# An antibody Fv against an anti-sigma factor antagonist

The starting design is an antibody Fv that sits across a largely helical face of an anti-sigma factor antagonist from Ectothiorhodospiraceae, with both chains making contact.

Target: MQVNEETIDGVLVVSPAGRLDSNTSPEFEAHLFQRMEEHPSLVIRFGDVDYISSAGLRVMLMTAKKVKQNGGRLVLCEIGDPIREVFEISGFLTILEVCDDPRGAVERVNA

Starting design: VH: QITLKESGPTLVKPTQTLTLTCTFSGFSLSEPGIAVSWIRQPPGKALEWLASIDFNDKKRYNPSLKSRLTVTKDTSKNQVVLTMTNMDPVDTATYYCARISFLTIDYWGQGTLVTVSS VL: DIQMTQSPSSLSTSVGDRVTITCRASQDIVGYLAWYQQKPGKAPKLLIYDADTLQSGVASRFSGSGSGTDFTFTISSLQPEDVATYFCQQAFKLPPTFGQGTKLEIK

Folding the sequences together gives this model.
């Protein structure tokens, strides 16, 4: 799984591409947790994510818990319709903060 | 160890209301990503999902049966209750409660056969 | 509702044979598909979720594949204890829906 990063207004923005499944999720989790050592807050762009499994959902939950422990904020953005449906069915929209685009997400993190 | 068990009447007359209780152990319905679902199977036929209630108390119903179904939970007792009104002989089925973990139905109760007849 | 159609409806084959069951969804479910085994008088048992991921404690002879609308369930070498009915189920949209089942028997 390819992961791109950029910094916008001091906020780390992570952009995974492809599938967040049982094969890719452990590596993605390790990447996020390593980056959180220096970045207490995160924005994750789902624009290039076409699938999220139960394993991927667990990584999002663990990331949200870790960010909260660090006193930071996690905001997700660019959630496509298939992924949004999954978040709705699983009840994850009540746990995870979501907005439409990365600029809005960065503004929420910096608020 | 995760277990679920259905309890309630096994014989119901047409037009009566069915109330089933799912009692579970080994997990809490307050855990994020967890839900409990009701699913039935008429003899020799496919499984049909009925309803679910999740950790946030979000209730979901099969649209074809929504007017007849109510699902509630008591997290302190580890129970979920299904109520189905206006029972008919075609509703004769084995009724299961099952755990949903995120997107996956991973543990099922043993089921209880409910027969609807005069 | 998303309709799930399994093929074949029943199958009779020999111990050691490779078994293949297919499941077709009436609309794109991406990869949100599970496979269950159900023996007579028993509750379904989860074998595979997310189309291709084996549930913990399930024998490695079971596997799944597919995406979109077409999915395949495989038993690499049929064992006597595998006599059962097998169901697919989509977990993408409400209501979750199940295939009609494939009854597997040994000749």
């Amino acid at each position: 799984m390819q992961v791109n990063e950029e910094t916008i207004d001091g906020v780390l923005v992570v952009s995974p591409a492809g599938r967040l499944d049982s094969n890719t999720s452990p590596e993605f989790e390790a990447h996020l947790f390593q980056r959180m050592e220096e970045h207490p807050s995160l924005v994750i762009r789902f624009g290039d994510v076409d699938y999220i499994s139960s394993a991927g959902l667990r990584v999002m939950l663990m990331t949200a818990k870790k960010v909260k422990q660090n006193g930071g904020r996690l905001v997700l953005c660019e959630i496509g319709d298939p992924i949004r449906e999954v978040f709705e069915i699983s009840g994850f929209l009540t746990i995870l903060e979501v907005c439409d685009d990365p600029r809005g997400a960065v503004e929420r993190v910096n608020a | 160890q995760i277990t679920l068990k259905e309890s309630g009447p096994t014989l119901v007359k047409p037009t009566q209301t069915l109330t089933l209780t799912c009692t579970f152990s080994g997990f809490s319905l307050s855990e994020p990503g967890i839900a409990v679902s009701w699913i039935r199977q008429p003899p020799g036929k496919a499984l049909e999902w009925l309803a679910s209630i999740d950790f946030n108390d979000k209730k979901r119903y099969n649209p074809s049966l929504k007017s007849r179904l109510t699902v509630t939970k008591d997290t302190s007792k580890n129970q979920v209750v299904l109520t189905m009104t206006n029972m008919d002989p075609v509703d004769t089925a084995t009724y299961y409660c099952a755990r949903i973990s995120f997107l996956t139905i991973d543990y099922w109760g043993q089921g209880t056969l409910v027969t609807v007849s005069s | 509702d998303i309709q799930m159609t399994q093929s074949p409806s029943s199958l009779s084959t020999s111990v050691g044979d490779r078994v293949t069951i297919t499941c077709r969804a009436s609309q794109d479910i991406v990869g949100y598909l599970a496979w269950y085994q159900q023996k007579p008088g028993k509750a379904p048992k989860l074998l595979i979720y997310d189309a291709d991921t084996l549930q913990s404690g399930v024998a490695s002879r079971f596997s799944g594949s597919g995406s979109g609308t077409d999915f395949t369930f495989t038993i690499s070498s049929l064992q006597p204890e595998d006599v059962a009915t097998y169901f697919c189920q989509q977990a993408f949209k409400l209501p979750p829906t199940f295939g009609q089942g494939t009854k597997l028997e040994i000749k």

All structures and outcomes here are computed rather than measured, with each effect judged by comparing how the predicted interfaces score. Numbering is sequential along each chain and follows no antibody scheme.

In the middle of the site, heavy-chain Phe102 of CDR-H3 lies against target Ser54, Leu57, Arg58 and Phe92, and heavy-chain Leu103 against target Leu57 and Val86. To one side, CDR-H2 covers the target from Glu88 to Ile95, while CDR-H1 reaches target Leu61. On the other, CDR-L1 and CDR-L2 meet the target loop around Tyr51, and CDR-L3 rests on target Pro82 and Glu85. Each mutant is built on the current lead, the best design up to that point, and compared with it.

## CDR-H2 beside target Gly91

Heavy-chain Phe55Tyr scores below the starting design. The phenylalanine lies against target Gly91 and Ile95, whereas the tyrosine keeps only Ile95, although heavy-chain Phe102 picks up target Leu61. The added hydroxyl probably fits poorly where the ring approaches the glycine, and phenylalanine stays.

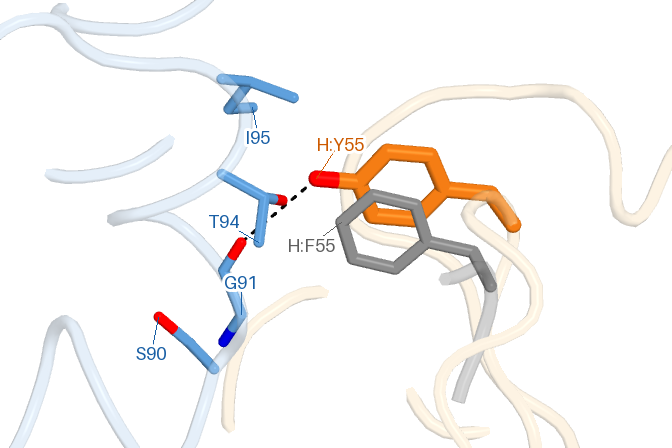
Heavy-chain Phe55Tyr, with the old side chain in gray, the new one in orange, and target Ser90, Gly91, Thr94 and Ile95 in blue. In every panel, a dashed line is a polar contact in that particular model; the text counts only contacts that most of the models share.

## CDR-L3 and target Glu85

With light-chain Phe92Trp, predicted affinity is far lower. The phenylalanine rests on target Pro82 and Glu85, but the tryptophan mutant cannot be placed reliably. The larger ring may be too bulky, though there are no trustworthy contacts to confirm that.

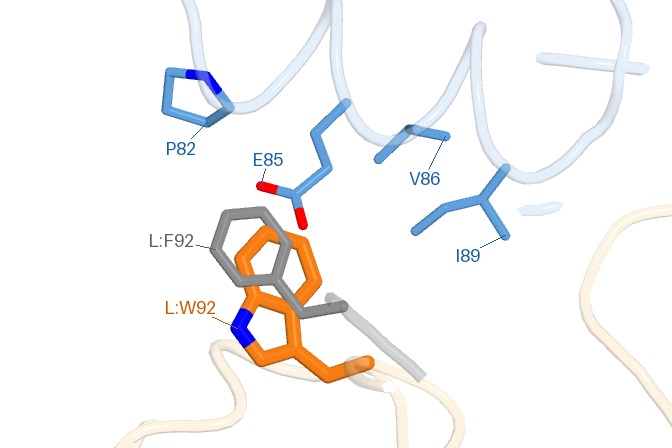
Light-chain Phe92Trp beside target Pro82, Glu85, Val86 and Ile89.

Light-chain Phe92Arg scores far above the starting design and becomes the current lead. Arginine trades the ring's packing for a salt bridge with target Glu85, and neighbouring light-chain Lys93 goes from touching that glutamate to forming its own salt bridge with it. Light-chain Asp50 loses a hydrogen bond to target Tyr51. Positive charge evidently suits this acidic spot much better than an aromatic ring does.

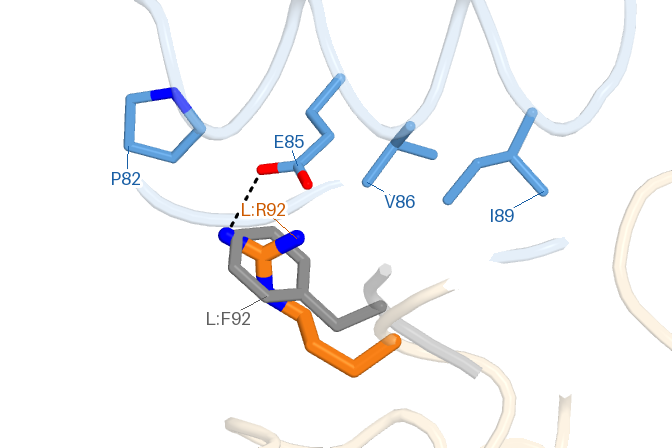
Light-chain Phe92Arg with target Pro82, Glu85, Val86 and Ile89.

## The CDR-H2 and light-chain flanks

Predicted affinity is higher for heavy-chain Asn56Ser/light-chain Thr53Asn, and both replacements are carried forward. The serine stays against target Thr94 without the asparagine's hydrogen bond, while light-chain position 53 bonds to target Ser22 before and after. Target Ser54 also switches hydrogen-bond partners, from heavy-chain Thr104 to light-chain Asp50. That rearrangement may help, but neither replacement can be credited alone.

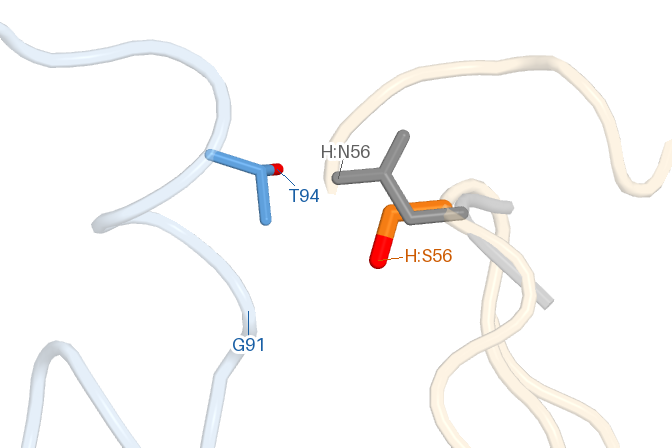
Heavy-chain Asn56Ser next to target Gly91 and Thr94.

Light-chain Ala91Ser leaves predicted affinity essentially unchanged. Either residue only grazes target Ile89, so the hydroxyl seems to have little to engage, and the lead keeps alanine.

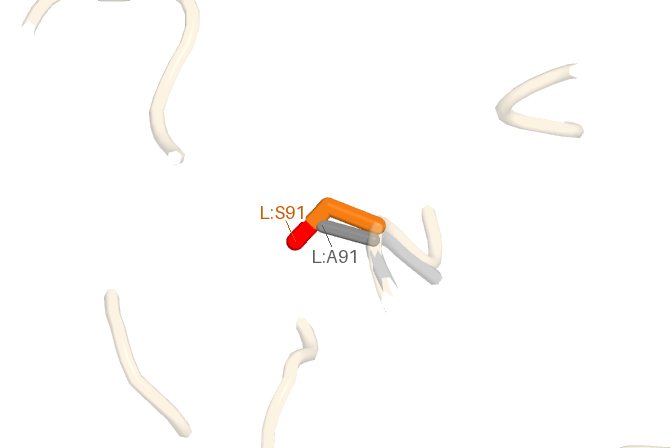
Light-chain Ala91Ser, with no target residue near enough to be drawn.

The light-chain Arg92Leu mutant scores far below the current lead. Leucine still touches target Glu85 but cannot pair with its charge, and new contacts from heavy-chain Leu103 to target Ile89 and Ser90 do not make up the difference. This supports the idea that the arginine's value lies in its salt bridge.

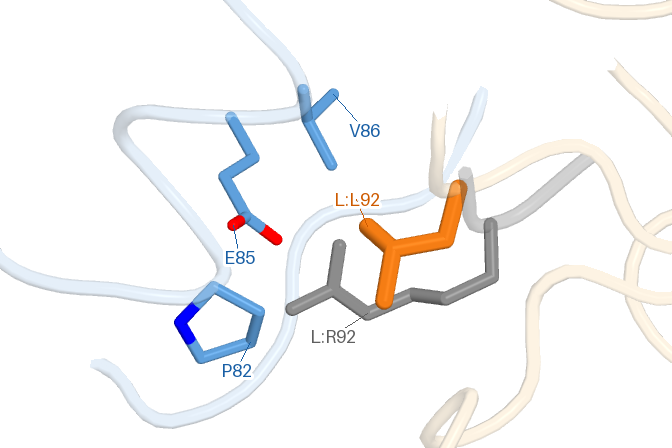
Light-chain Arg92Leu near target Pro82, Glu85 and Val86.

For heavy-chain Pro32Ala/Ser56Arg, predicted affinity is lower. Alanine keeps the proline's contact with target Leu61, and arginine stays against target Thr94 while adding a hydrogen bond to its backbone. The contacts do not explain the drop. A looser CDR-H1 or the cost of ordering a long side chain could each contribute.

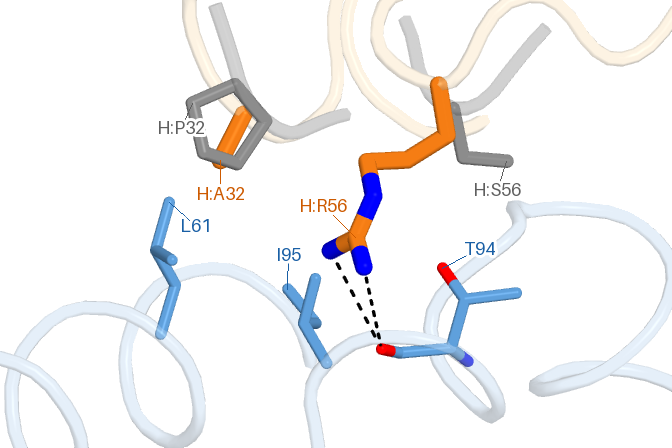
Heavy-chain Pro32Ala/Ser56Arg with target Leu61, Thr94 and Ile95.

## Around target Ile89 and Gly91

Light-chain Pro96Phe scores about level with the current lead and is not kept. Proline has no consistent contact with the target, whereas phenylalanine reaches target Ile89. Meanwhile, light-chain Lys93 slips from a salt bridge with target Glu85 to simple packing, so a gain and a loss may be cancelling.

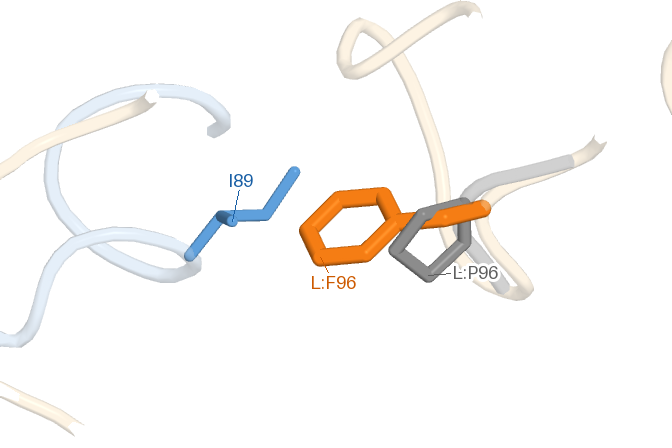
Light-chain Pro96Phe beside target Ile89.

Heavy-chain Arg60Lys/light-chain Tyr32Val has lower predicted affinity. The arginine hydrogen-bonds to the backbone of target Glu88 and Ile89, while lysine bonds to and lies against Ile89 alone. Valine keeps the tyrosine's contact with target Tyr51 but loses target Val86 and the hydrogen bond to the backbone of target Ile52. Nearby, light-chain Asp50 loses its bond to the target Ser54 backbone, and heavy-chain Leu103 shifts from target Val86 to Ile89 and Ser90. Both shorter side chains give up backbone bonds, so either could be responsible.

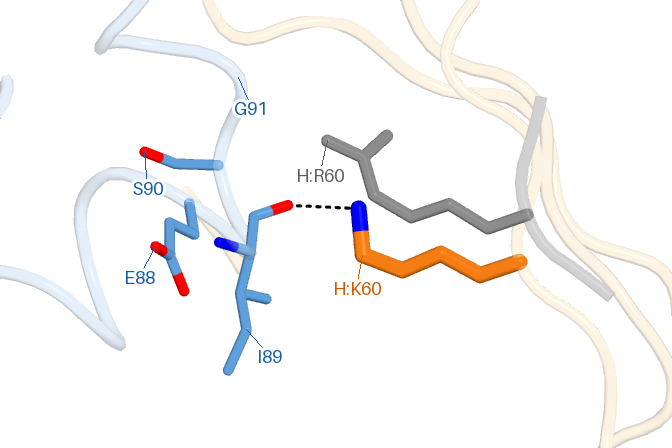
Heavy-chain Arg60Lys alongside target Glu88, Ile89, Ser90 and Gly91.

The heavy-chain Phe55Trp/Ser56Asn mutant scores below the current lead. Tryptophan keeps target Gly91 and adds Ser90 and Phe92 but leaves Ile95. Asparagine keeps the contact with target Thr94 and adds hydrogen bonds to it and to the target Gly91 backbone. Both larger rings tried at heavy-chain position 55 lose target Ile95, which suggests that this contact matters, although here the asparagine may share the blame.

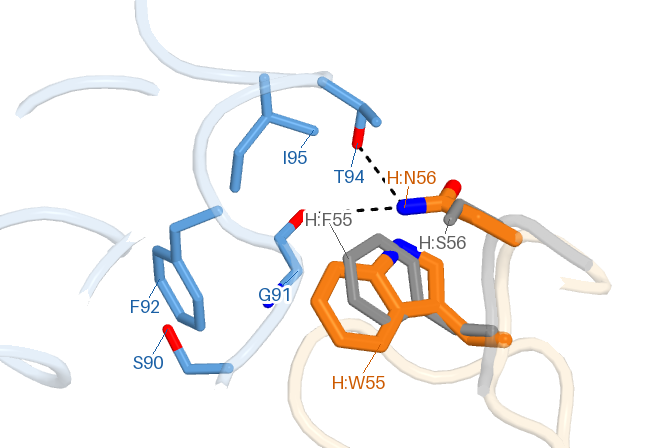
Heavy-chain Phe55Trp/Ser56Asn with target Ser90, Gly91, Phe92, Thr94 and Ile95.

## The light chain at target Tyr51 and Ser54

Predicted affinity is far lower with light-chain Asp50Val. The aspartate hydrogen-bonds to both the side chain and the backbone of target Ser54, and the valine mutant yields no dependable binding geometry. A valine side chain can make neither bond, which is the likely cause.

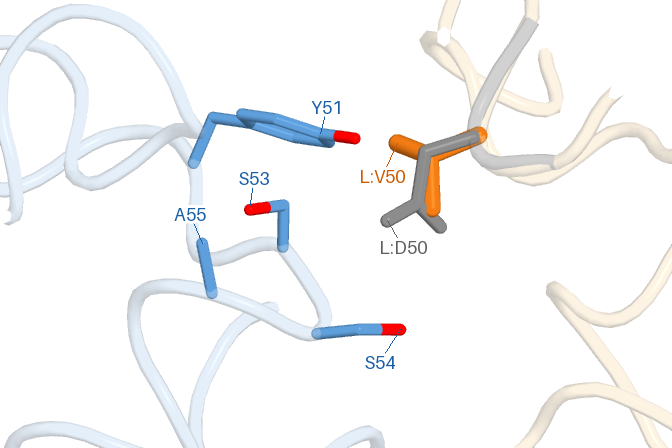
Light-chain Asp50Val laid onto the earlier design's pose, near target Tyr51, Ser53, Ser54 and Ala55.

Light-chain Val30Thr/Leu94His scores about the same as the current lead, and neither replacement is retained. Threonine lies against target Tyr51 as the similarly shaped valine does. Histidine makes fuller contact with target Ile89 than leucine, and heavy-chain Pro32 gains target Ile95, but the extra packing brings no clear net benefit.

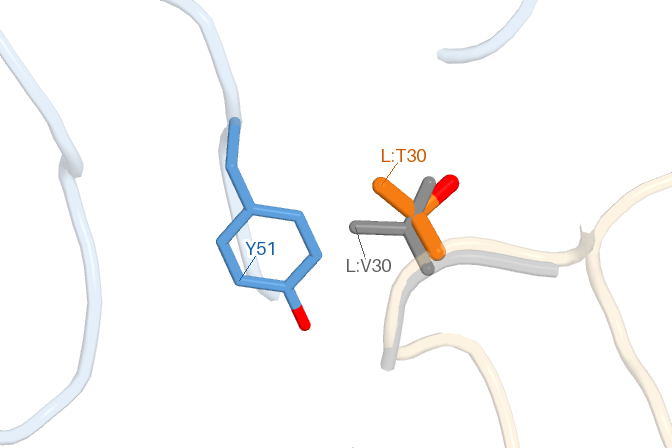
Light-chain Val30Thr beside target Tyr51.

## CDR-H3 and CDR-H2

Heavy-chain Phe102Asn lowers predicted affinity. The ring spans target Ser54, Leu57, Arg58, Leu61 and Phe92, whereas asparagine reaches only Ser54 and Leu57. Heavy-chain Leu103 also moves from target Val86 to Ile89 and Ser90. A small polar residue probably leaves too much of this largely hydrophobic patch uncovered.

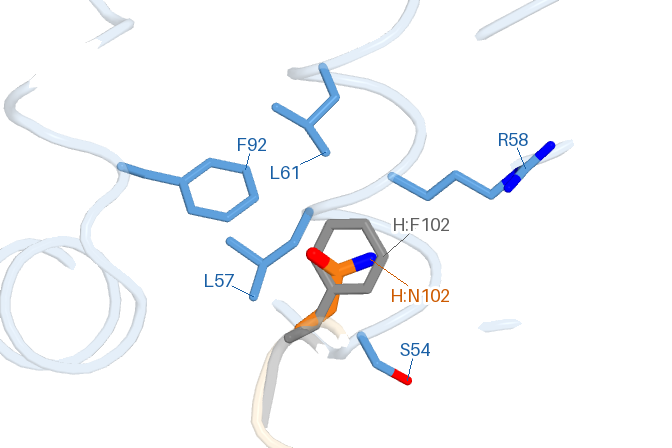
Heavy-chain Phe102Asn among target Ser54, Leu57, Arg58, Leu61 and Phe92.

With heavy-chain Ser56Ala, predicted affinity hardly moves. Alanine touches target Thr94 just as serine does, so the hydroxyl appears dispensable. The lead keeps serine.

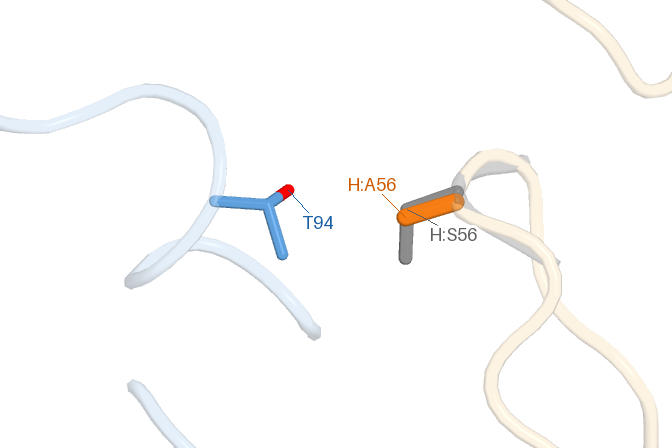
Heavy-chain Ser56Ala next to target Thr94.

Heavy-chain Ser56Ala/Leu103Gly scores far below the current lead. The alanine again touches target Thr94 and is neutral on its own, which points to the glycine. Leucine sits against target Leu57 and Val86, while glycine merely brushes target Ser90. Heavy-chain Arg60 also loses its bond to the target Ile89 backbone, though light-chain Arg92 gains contact with target Pro82. Removing the leucine side chain probably leaves a cavity in the centre of the interface and may loosen CDR-H3.

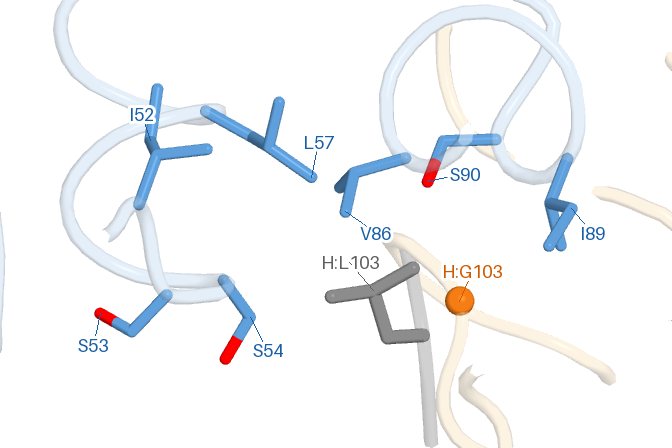
Heavy-chain Leu103Gly with target residues including Leu57, Val86, Ile89 and Ser90.

## CDR-L1 and the surroundings of CDR-H3

Heavy-chain Thr104Val/light-chain Val30Ser scores above the current lead and takes its place. Heavy-chain position 104 only skims target Ser54 with either residue, and light-chain position 30 stays against target Tyr51. Heavy-chain Leu103 exchanges target Val86 for Ile89 and Ser90, but that shift also appears in lower-scoring mutants. The contacts therefore leave the gain unexplained, and it belongs to the pair.

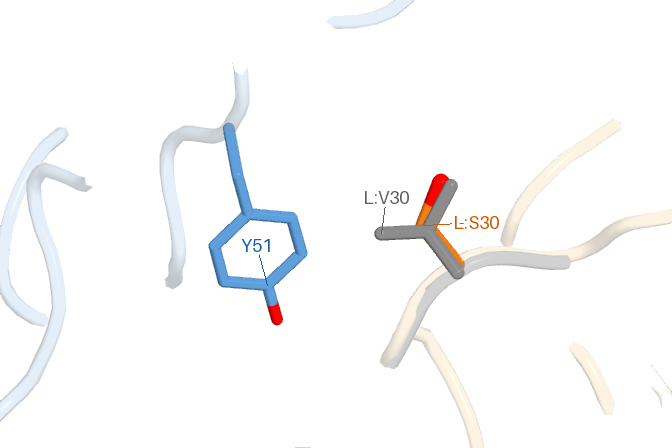
Light-chain Val30Ser beside target Tyr51.

Light-chain Gly31Glu makes no appreciable difference to predicted affinity and is not adopted. Glycine scarcely reaches target Tyr51, whereas glutamate lies against it and forms a salt bridge with target Arg19. At the rim of the site, such a pair may only repay the cost of desolvating and ordering the side chains.

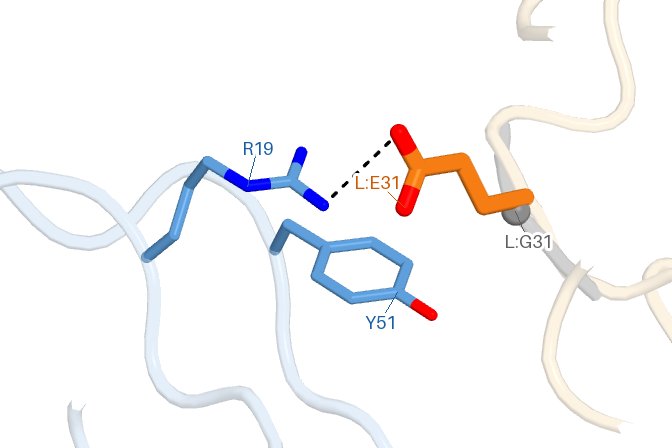
Light-chain Gly31Glu with target Arg19 and Tyr51.

Predicted affinity is lower for heavy-chain Phe102Leu/light-chain Tyr49Val. Leucine keeps target Leu57, Arg58 and Phe92 but loses Ser54 and Leu61. Light-chain position 49, in the framework, has only marginal contact with target Ser54 either way. Elsewhere, light-chain Asn53 loses its hydrogen bond to target Ser22, and heavy-chain Pro32 gains target Ile95. Reduced coverage at heavy-chain position 102 would agree with the asparagine result there, but the framework replacement may also contribute.

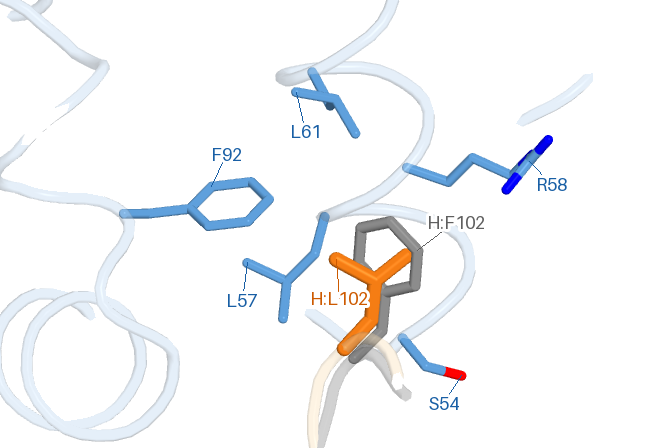
Heavy-chain Phe102Leu among target Ser54, Leu57, Arg58, Leu61 and Phe92.

## The interface as a whole

The best design of the series carries heavy-chain Asn56Ser/Thr104Val and light-chain Val30Ser/Thr53Asn/Phe92Arg. Its predicted affinity is far higher than that of the starting design, and its interface is modelled with confidence.

Final design: VH: QITLKESGPTLVKPTQTLTLTCTFSGFSLSEPGIAVSWIRQPPGKALEWLASIDFSDKKRYNPSLKSRLTVTKDTSKNQVVLTMTNMDPVDTATYYCARISFLVIDYWGQGTLVTVSS VL: DIQMTQSPSSLSTSVGDRVTITCRASQDISGYLAWYQQKPGKAPKLLIYDADNLQSGVASRFSGSGSGTDFTFTISSLQPEDVATYFCQQARKLPPTFGQGTKLEIK

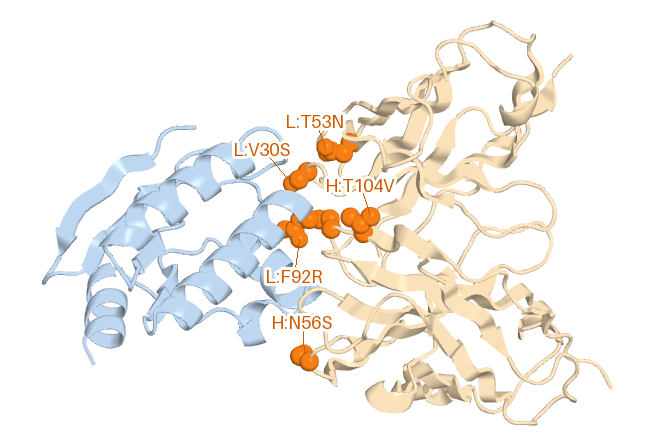
The whole final complex, with the target in pale blue, the binder in pale orange, and side chains that differ from the start as orange spheres.

The predictions favor a hydrophobic centre with specific polar contacts around it. In the centre, that means a broad ring at heavy-chain position 102 over target Leu57, Leu61 and Phe92, with a substantial aliphatic side chain at heavy-chain position 103. The clearest polar preferences are an arginine at light-chain position 92 facing target Glu85 and an aspartate at light-chain position 50 accepting hydrogen bonds from target Ser54. Phenylalanine is preferred at heavy-chain position 55, against target Gly91 and Ile95, and a small serine or alanine suffices next to it. Heavy-chain Arg60 and light-chain Tyr32 bond to the target backbone and look worth keeping, though they are tested only together.

Extra contacts from the light chain to target Ile89 or Arg19 bring no clear predicted gain. The changes to avoid are shrinking the two central CDR-H3 side chains, enlarging the ring at heavy-chain position 55, and putting hydrophobic residues in place of the charged partners of target Glu85 and Ser54.